Our target was a DUF4174 domain-containing protein from Sphingomonas, with this sequence: MPPAPPATATAPASVAAMRWHKRVLLISASDADDPRLVEQRGMLQAWRTGAEDRDLVVIEILGERVIGAGDGAGALRRRYRLPASGFGVALVGKDGGVKLRRSRPVDAAMLAETIDAMPMRRAGGR

Our starting binder was a nanobody of 119 residues: QVQLQESGGGLVQPGGSLRLSCAASGFTVSSYTMSWVRQAPGEGREWVSSILADSSATYYADSVKGRFTIARDNVKNTLYLLMDSLKSDDTAVYYCARRDPDVPEYDSWGQGTQVTVSS

Computed backbone of the complex, before any changes:
Amino acid sequence: MPPAPPATATAPASVAAMRWHKRVLLISASDADDPRLVEQRGMLQAWRTGAEDRDLVVIEILGERVIGAGDGAGALRRRYRLPASGFGVALVGKDGGVKLRRSRPVDAAMLAETIDAMPMRRAGGR
Amino acid sequence: QVQLQESGGGLVQPGGSLRLSCAASGFTVSSYTMSWVRQAPGEGREWVSSILADSSATYYADSVKGRFTIARDNVKNTLYLLMDSLKSDDTAVYYCARRDPDVPEYDSWGQGTQVTVSS
């Protein structure tokens, strides 16, 4: 019998649990070396303060692995209509709805414009 | 036909200033979100700045905020990037790009202008 895995303190939160608190950028790629994933990471790093100001968190779905959330990779891809292989991104608003979906990297202006048009931002909130 | 032509690049010392221009033809520059993107040798493309269509809303990468200013001149149909306090890390080919009006993708790119910051 294999030994039980060591206990962990807290599993990462699901994307659903982030509703009303965070906006989520889901990035789906087949593996960590995808040039589009590398490009997307660079764009987000270049705009880290703008993303933080907008409560934006980044979740990566790399093959069967999920980084930043406790959800399964297949479940996230189905829920947010991300491709089973290749590159895709989806921006999820605080209301849980998909506001932007693309098959290529999205830059800070595209993210900011989309987020700043959301009702909570238009009303002067976060 | 949509065309974008960058100019104004060159060699400048650290701490210096440059103004890049992007002359647009075949469309009205103020009707589109316009961006500057740069690429250093051996590096990926790095977004620098954007200005929204029919708006004064502007956005900047953390690395250039406070030093660079994006602007447009609707009479000359030209996009500008005013670069101050230049550093060696700003050395790159600078491209202007137009956002597609229907999807959040760039549909037109210029050929680029080289900026070299060297002592």

I'll number each chain sequentially, so these aren't standard antibody numbers. No affinity was measured for any of these designs; every structure and binding outcome you'll hear about is a prediction.

The site was mostly helical. One part lay around target residues 43 to 50, and the other ran from the target's strand residue R102, through a loop carrying R104 and D107, into a helix bearing M110, E113 and D116. In the starting model, the binder's framework residue D62 hydrogen-bonded to the first part, and the binder's W47 lay against target D107, A108 and, by coincidence of numbering, W47. CDR2 met the helix around target E113, while CDR3 reached across the strand, loop and helix. A script chose the substitutions, and each candidate was built on the best design so far, which I'll call the current lead.

We began with R99N, in CDR3. The binder's arginine rested against target M110 and formed a salt bridge with target E113. Of the two, the current lead and the R99N variant, the better predicted binder was the lead, by a wide margin. The variant could not be placed on the target with confidence, so I have no new contacts to describe. Asparagine is short and neutral, and presumably supplied neither the reach nor the charge of arginine.

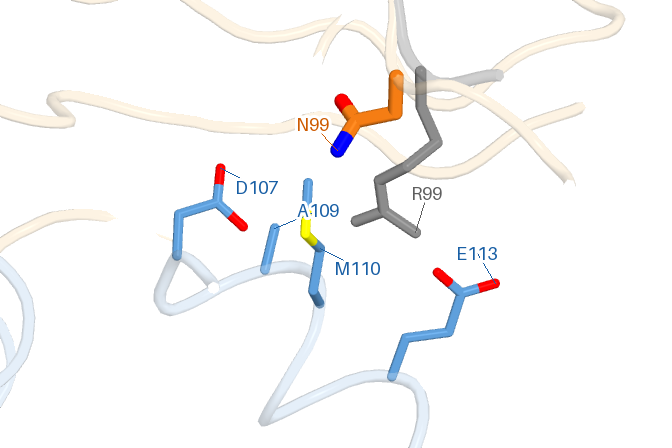
R99N laid onto the lead's pose, with the old side chain in gray, the new one in orange, and target D107, A109, M110 and E113 in blue. In every panel, a dashed line is a polar contact in that particular model; some don't hold up in repeat predictions, and the text doesn't count them.

The next candidate, R99H, put a histidine in that same spot beside target M110 and E113. When this substitution was made, predicted binding went down sharply, and the starting design remained the lead. Again no reliable pose emerged. Histidine is often grouped with the basic residues, but it is mostly uncharged near neutral pH, and it probably could not sustain the salt bridge.

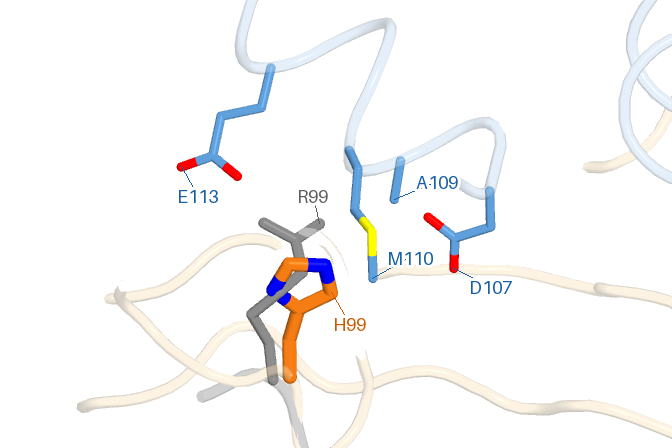
R99H laid onto the lead's pose, with target D107, A109, M110 and E113.

In CDR2, L52A shortened a leucine that lay against target E113. The variant was compared with the current lead, and its predicted binding was judged better, so L52A was carried forward. The alanine only grazed E113, but the binder's T33 gained a hydrogen bond to that glutamate, and the binder's Y59 settled against target A109 and E113. My reading is that a bulky, greasy side chain had been crowding a charged group, and trimming it let the neighbors move in.

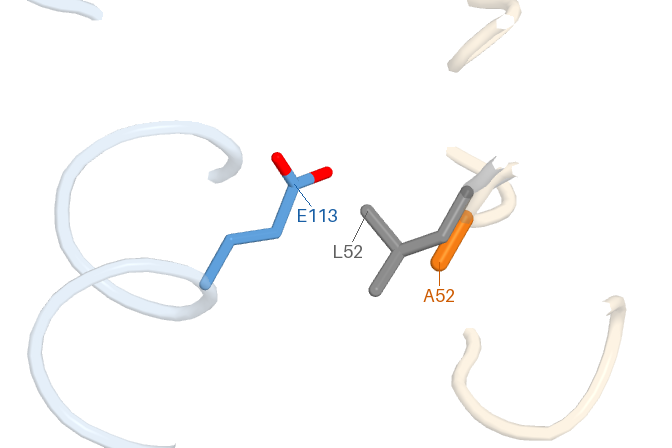
L52A, shown with target E113.

Further along CDR2 came A57R, at an alanine with no steady contact with the target. Between this variant and the current lead, the prediction favored the lead, and the alanine stayed. The new arginine merely brushed target D116. A long, charged side chain is costly to confine at an interface, and here it may have found no salt bridge to repay that cost.

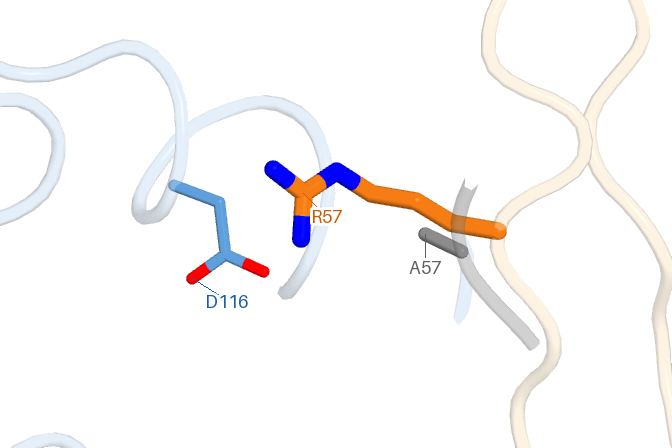
A57R, shown with target D116.

Then came R99Y. In the current lead, the binder's R99 formed salt bridges with target D107 and E113 and still leaned on target M110. With tyrosine there, expected binding fell steeply, and the candidate was set aside. The model gave no trustworthy arrangement of the complex. Tyrosine offers bulk and a hydroxyl but no positive charge, which suggests that size was not enough between these acidic residues.

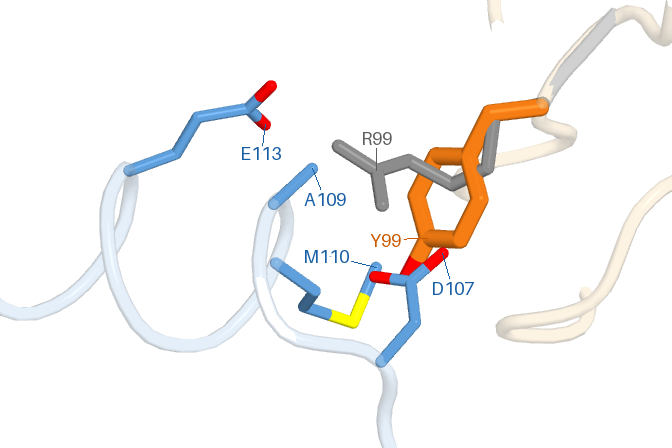
R99Y laid onto the lead's pose, with target D107, A109, M110 and E113.

Elsewhere in CDR3, E105S replaced a glutamate that formed a salt bridge with target R104. Set against the current lead, its computed binding was judged far worse, so the glutamate was kept. No dependable binding geometry was found. Serine is small and uncharged, and the likeliest explanation is that the loop needed this charge pair to hold it against the basic part of the site.

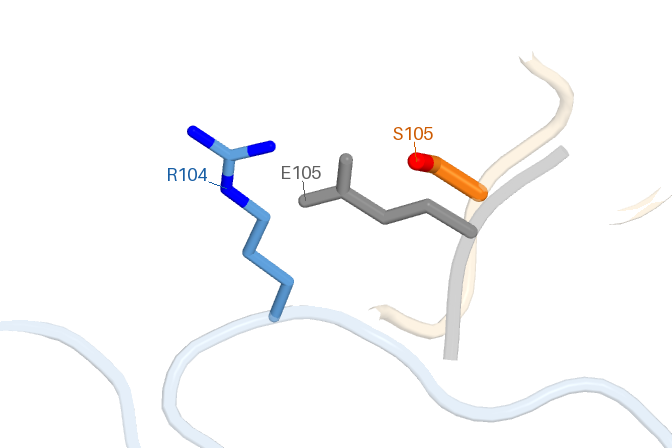
E105S, shown with target R104.

With R99L, a leucine took over from the arginine that touched target D107, M110 and E113. The better predicted binder of the pair was the current lead, by far, and the variant's position on the target was uncertain. Leucine might have suited the methionine, but it had nothing to offer the carboxylates. Amide, imidazole, phenol and now a plain hydrocarbon had all fared badly here, pointing to a need for a long, positively charged side chain.

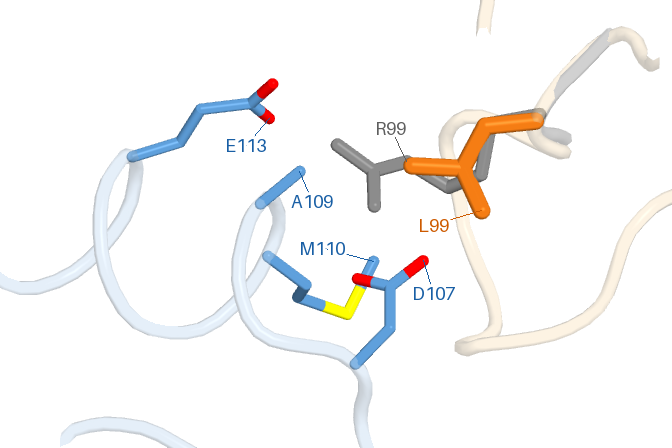
R99L laid onto the lead's pose, with target D107, A109, M110 and E113.

Next was P101D, at a CDR3 proline that made no lasting contact with the target. With this substitution, predicted binding went up, and the new lead carried L52A/P101D. The aspartate sat near target E113, a like charge. That glutamate lost its hydrogen bond from binder T33 and its salt bridge with binder R99, while binder A61 came to rest on target A46. These contacts don't explain the gain. Removing a proline can let a loop change shape, but that is only a guess.

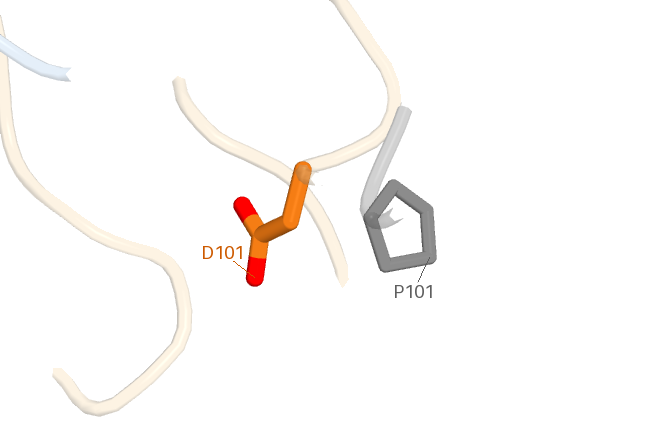
P101D in close-up, with no target residue near enough to be drawn.

Next door, D102S changed a binder aspartate that engaged target R102 through a backbone hydrogen bond. Weighed against the current lead, the variant was predicted to bind worse, and it was dropped. The serine made only glancing contact with R102, and the hydrogen bond was gone. A side chain can influence where the backbone lies, so perhaps serine left this stretch of the loop less well positioned.

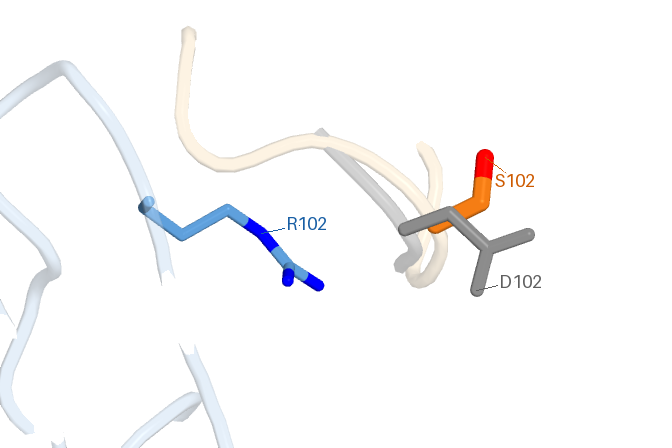
D102S, shown with target R102.

D101T then exchanged the binder's aspartate near target E113 for a neutral threonine. Of the two designs, the current lead was the better predicted binder, so D101 stayed. Threonine made no consistent target contact, although binder T33 and R99 regained their hydrogen bond and salt bridge to E113. Again the contacts don't account for the result. It did suggest that aspartate contributed something beyond simply not being proline.

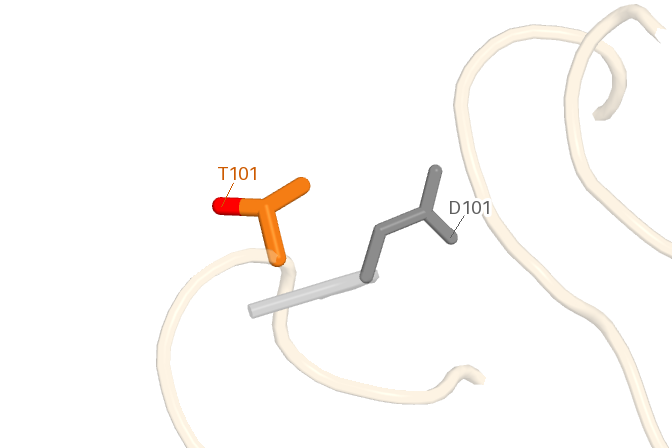
D101T in close-up, with no target residue near enough to be drawn.

Back in CDR2, Y59W changed the aromatic ring that lay across target A109, A112 and E113. Once tryptophan was in place, modelled binding dropped a long way, and the lead was unchanged. The complex could not be modelled with any assurance. I suspect that the larger, fused ring did not fit where tyrosine had lain against the helix.

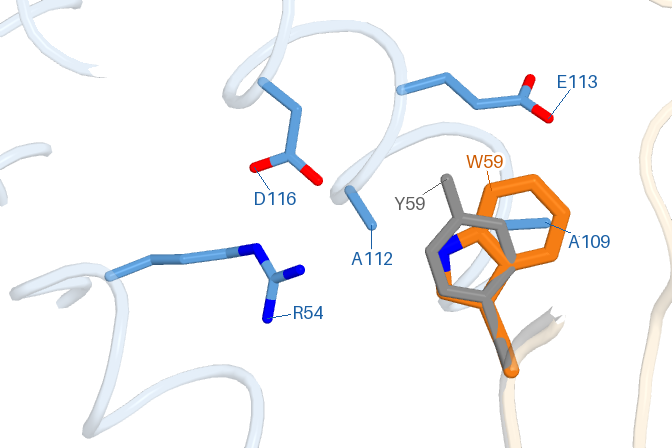
Y59W laid onto the lead's pose, with target R54, A109, A112, E113 and D116.

A57R came up again, now on the L52A/P101D lead, where the alanine still had no regular partner on the target. In this comparison, its predicted binding was judged far better, and it joined the lead. This time the arginine formed a salt bridge with target E113, while binder A61 lost its contact with target A46. The only sequence difference from the earlier attempt was P101D. Plausibly, by releasing E113 from binder T33 and R99, that substitution had left the glutamate free for a new partner. So a substitution's value depended on what was already there.

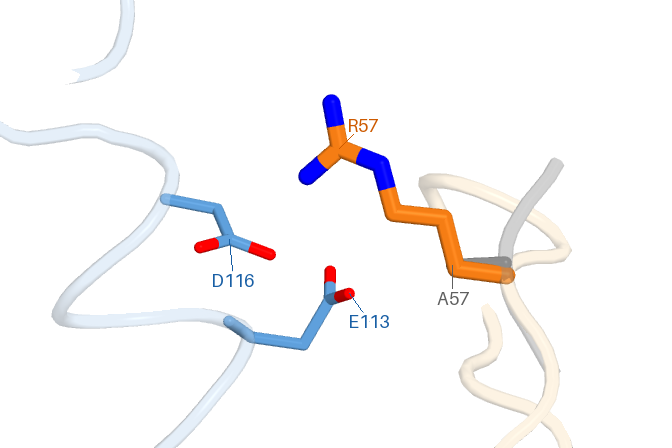
A57R, shown with target E113 and D116.

The candidate D54K/V103D changed two loops at once. The binder's D54, in CDR2, had no stable target contact, and its V103, in CDR3, just skimmed target M110. Between the current lead and this variant, the better predicted binder was the variant, and both substitutions were kept. The lysine found no steady partner either, and the aspartate touched M110 just as lightly. Longer-range attraction may have helped, since CDR2 faced the target's acidic helix and CDR3 ran near its arginines. But the contacts offer no explanation, and we can't credit either substitution alone.

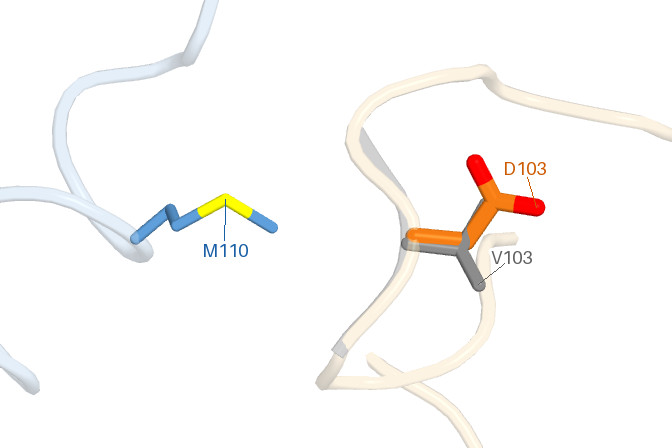
V103D, from the D54K/V103D candidate, shown with target M110.

D102Y returned to the binder aspartate with the backbone hydrogen bond to target R102. With tyrosine substituted, predicted binding stayed about where it was, and the lead kept its aspartate. The tyrosine preserved that hydrogen bond. Serine, on an earlier lead, had lost the bond and fared worse, so the backbone contact seemed to matter more here than a negative charge.

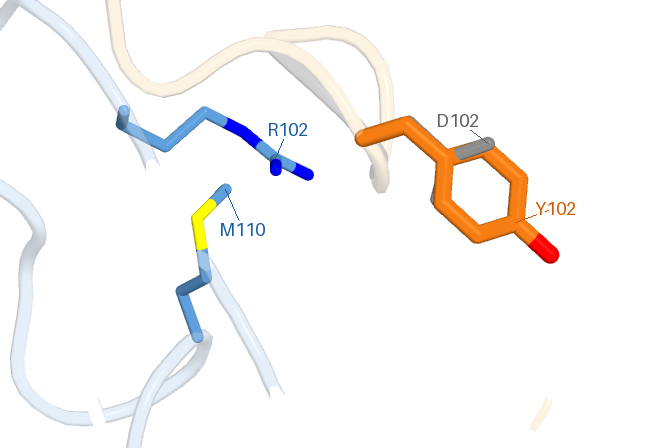
D102Y, shown with target R102 and M110.

Y59F removed the hydroxyl from a binder tyrosine that sat against target A109, A112 and E113 and by now also hydrogen-bonded to E113. Compared with the current lead, its computed binding was judged about equivalent, and it was not adopted. Phenylalanine kept the ring contacts without the hydrogen bond. Binder A52 lost touch with E113, while binder R57 came near the like-charged target R54 and regained its salt bridge with E113, which was absent from the lead's model. Apparently the hydroxyl was dispensable, or these shifts made up for it.

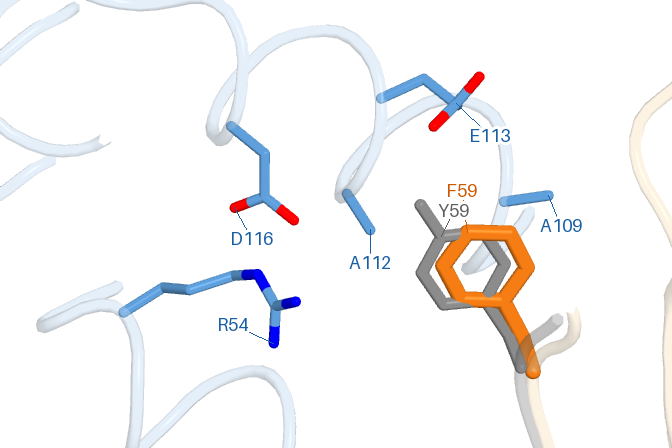
Y59F, shown with target R54, A109, A112, E113 and D116.

That left L52A/D54K/A57R/P101D/V103D as the best design overall, with a confidently modelled interface and far better predicted binding than the start. Here is its sequence: QVQLQESGGGLVQPGGSLRLSCAASGFTVSSYTMSWVRQAPGEGREWVSSIAAKSSRTYYADSVKGRFTIARDNVKNTLYLLMDSLKSDDTAVYYCARRDDDDPEYDSWGQGTQVTVSS

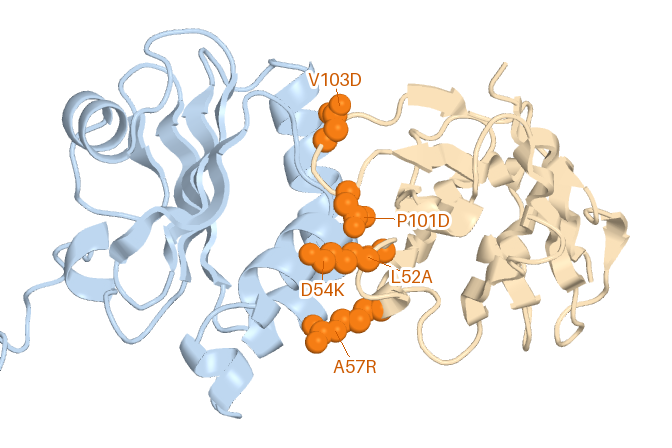
The whole final complex, with the target in pale blue, the binder in pale orange, and the side chains changed by L52A/D54K/A57R/P101D/V103D as orange spheres.

So what did this target want from a binder? In CDR3, the predictions favored matched charges: arginine at binder position 99, against target D107 and M110, and glutamate at 105, against target R104. Binder position 102 accepted aspartate or tyrosine, both of which kept the backbone hydrogen bond to target R102. The binder's W47, D62, P104 and Y106 also carried the final interface, as did a hydrogen bond from its S55 to target E113, but none of these was varied.

Along the target's helix, the predictions favored a small residue at binder position 52 and a single aromatic ring at 59. They favored aspartate at 101, and arginine at 57 only once that aspartate was present, although the arginine's salt bridge did not persist in every model. D54K/V103D was favored as a pair. What they argued against was leucine at 52, tryptophan at 59, serine at 102, and giving up the charged side chains at 99 and 105.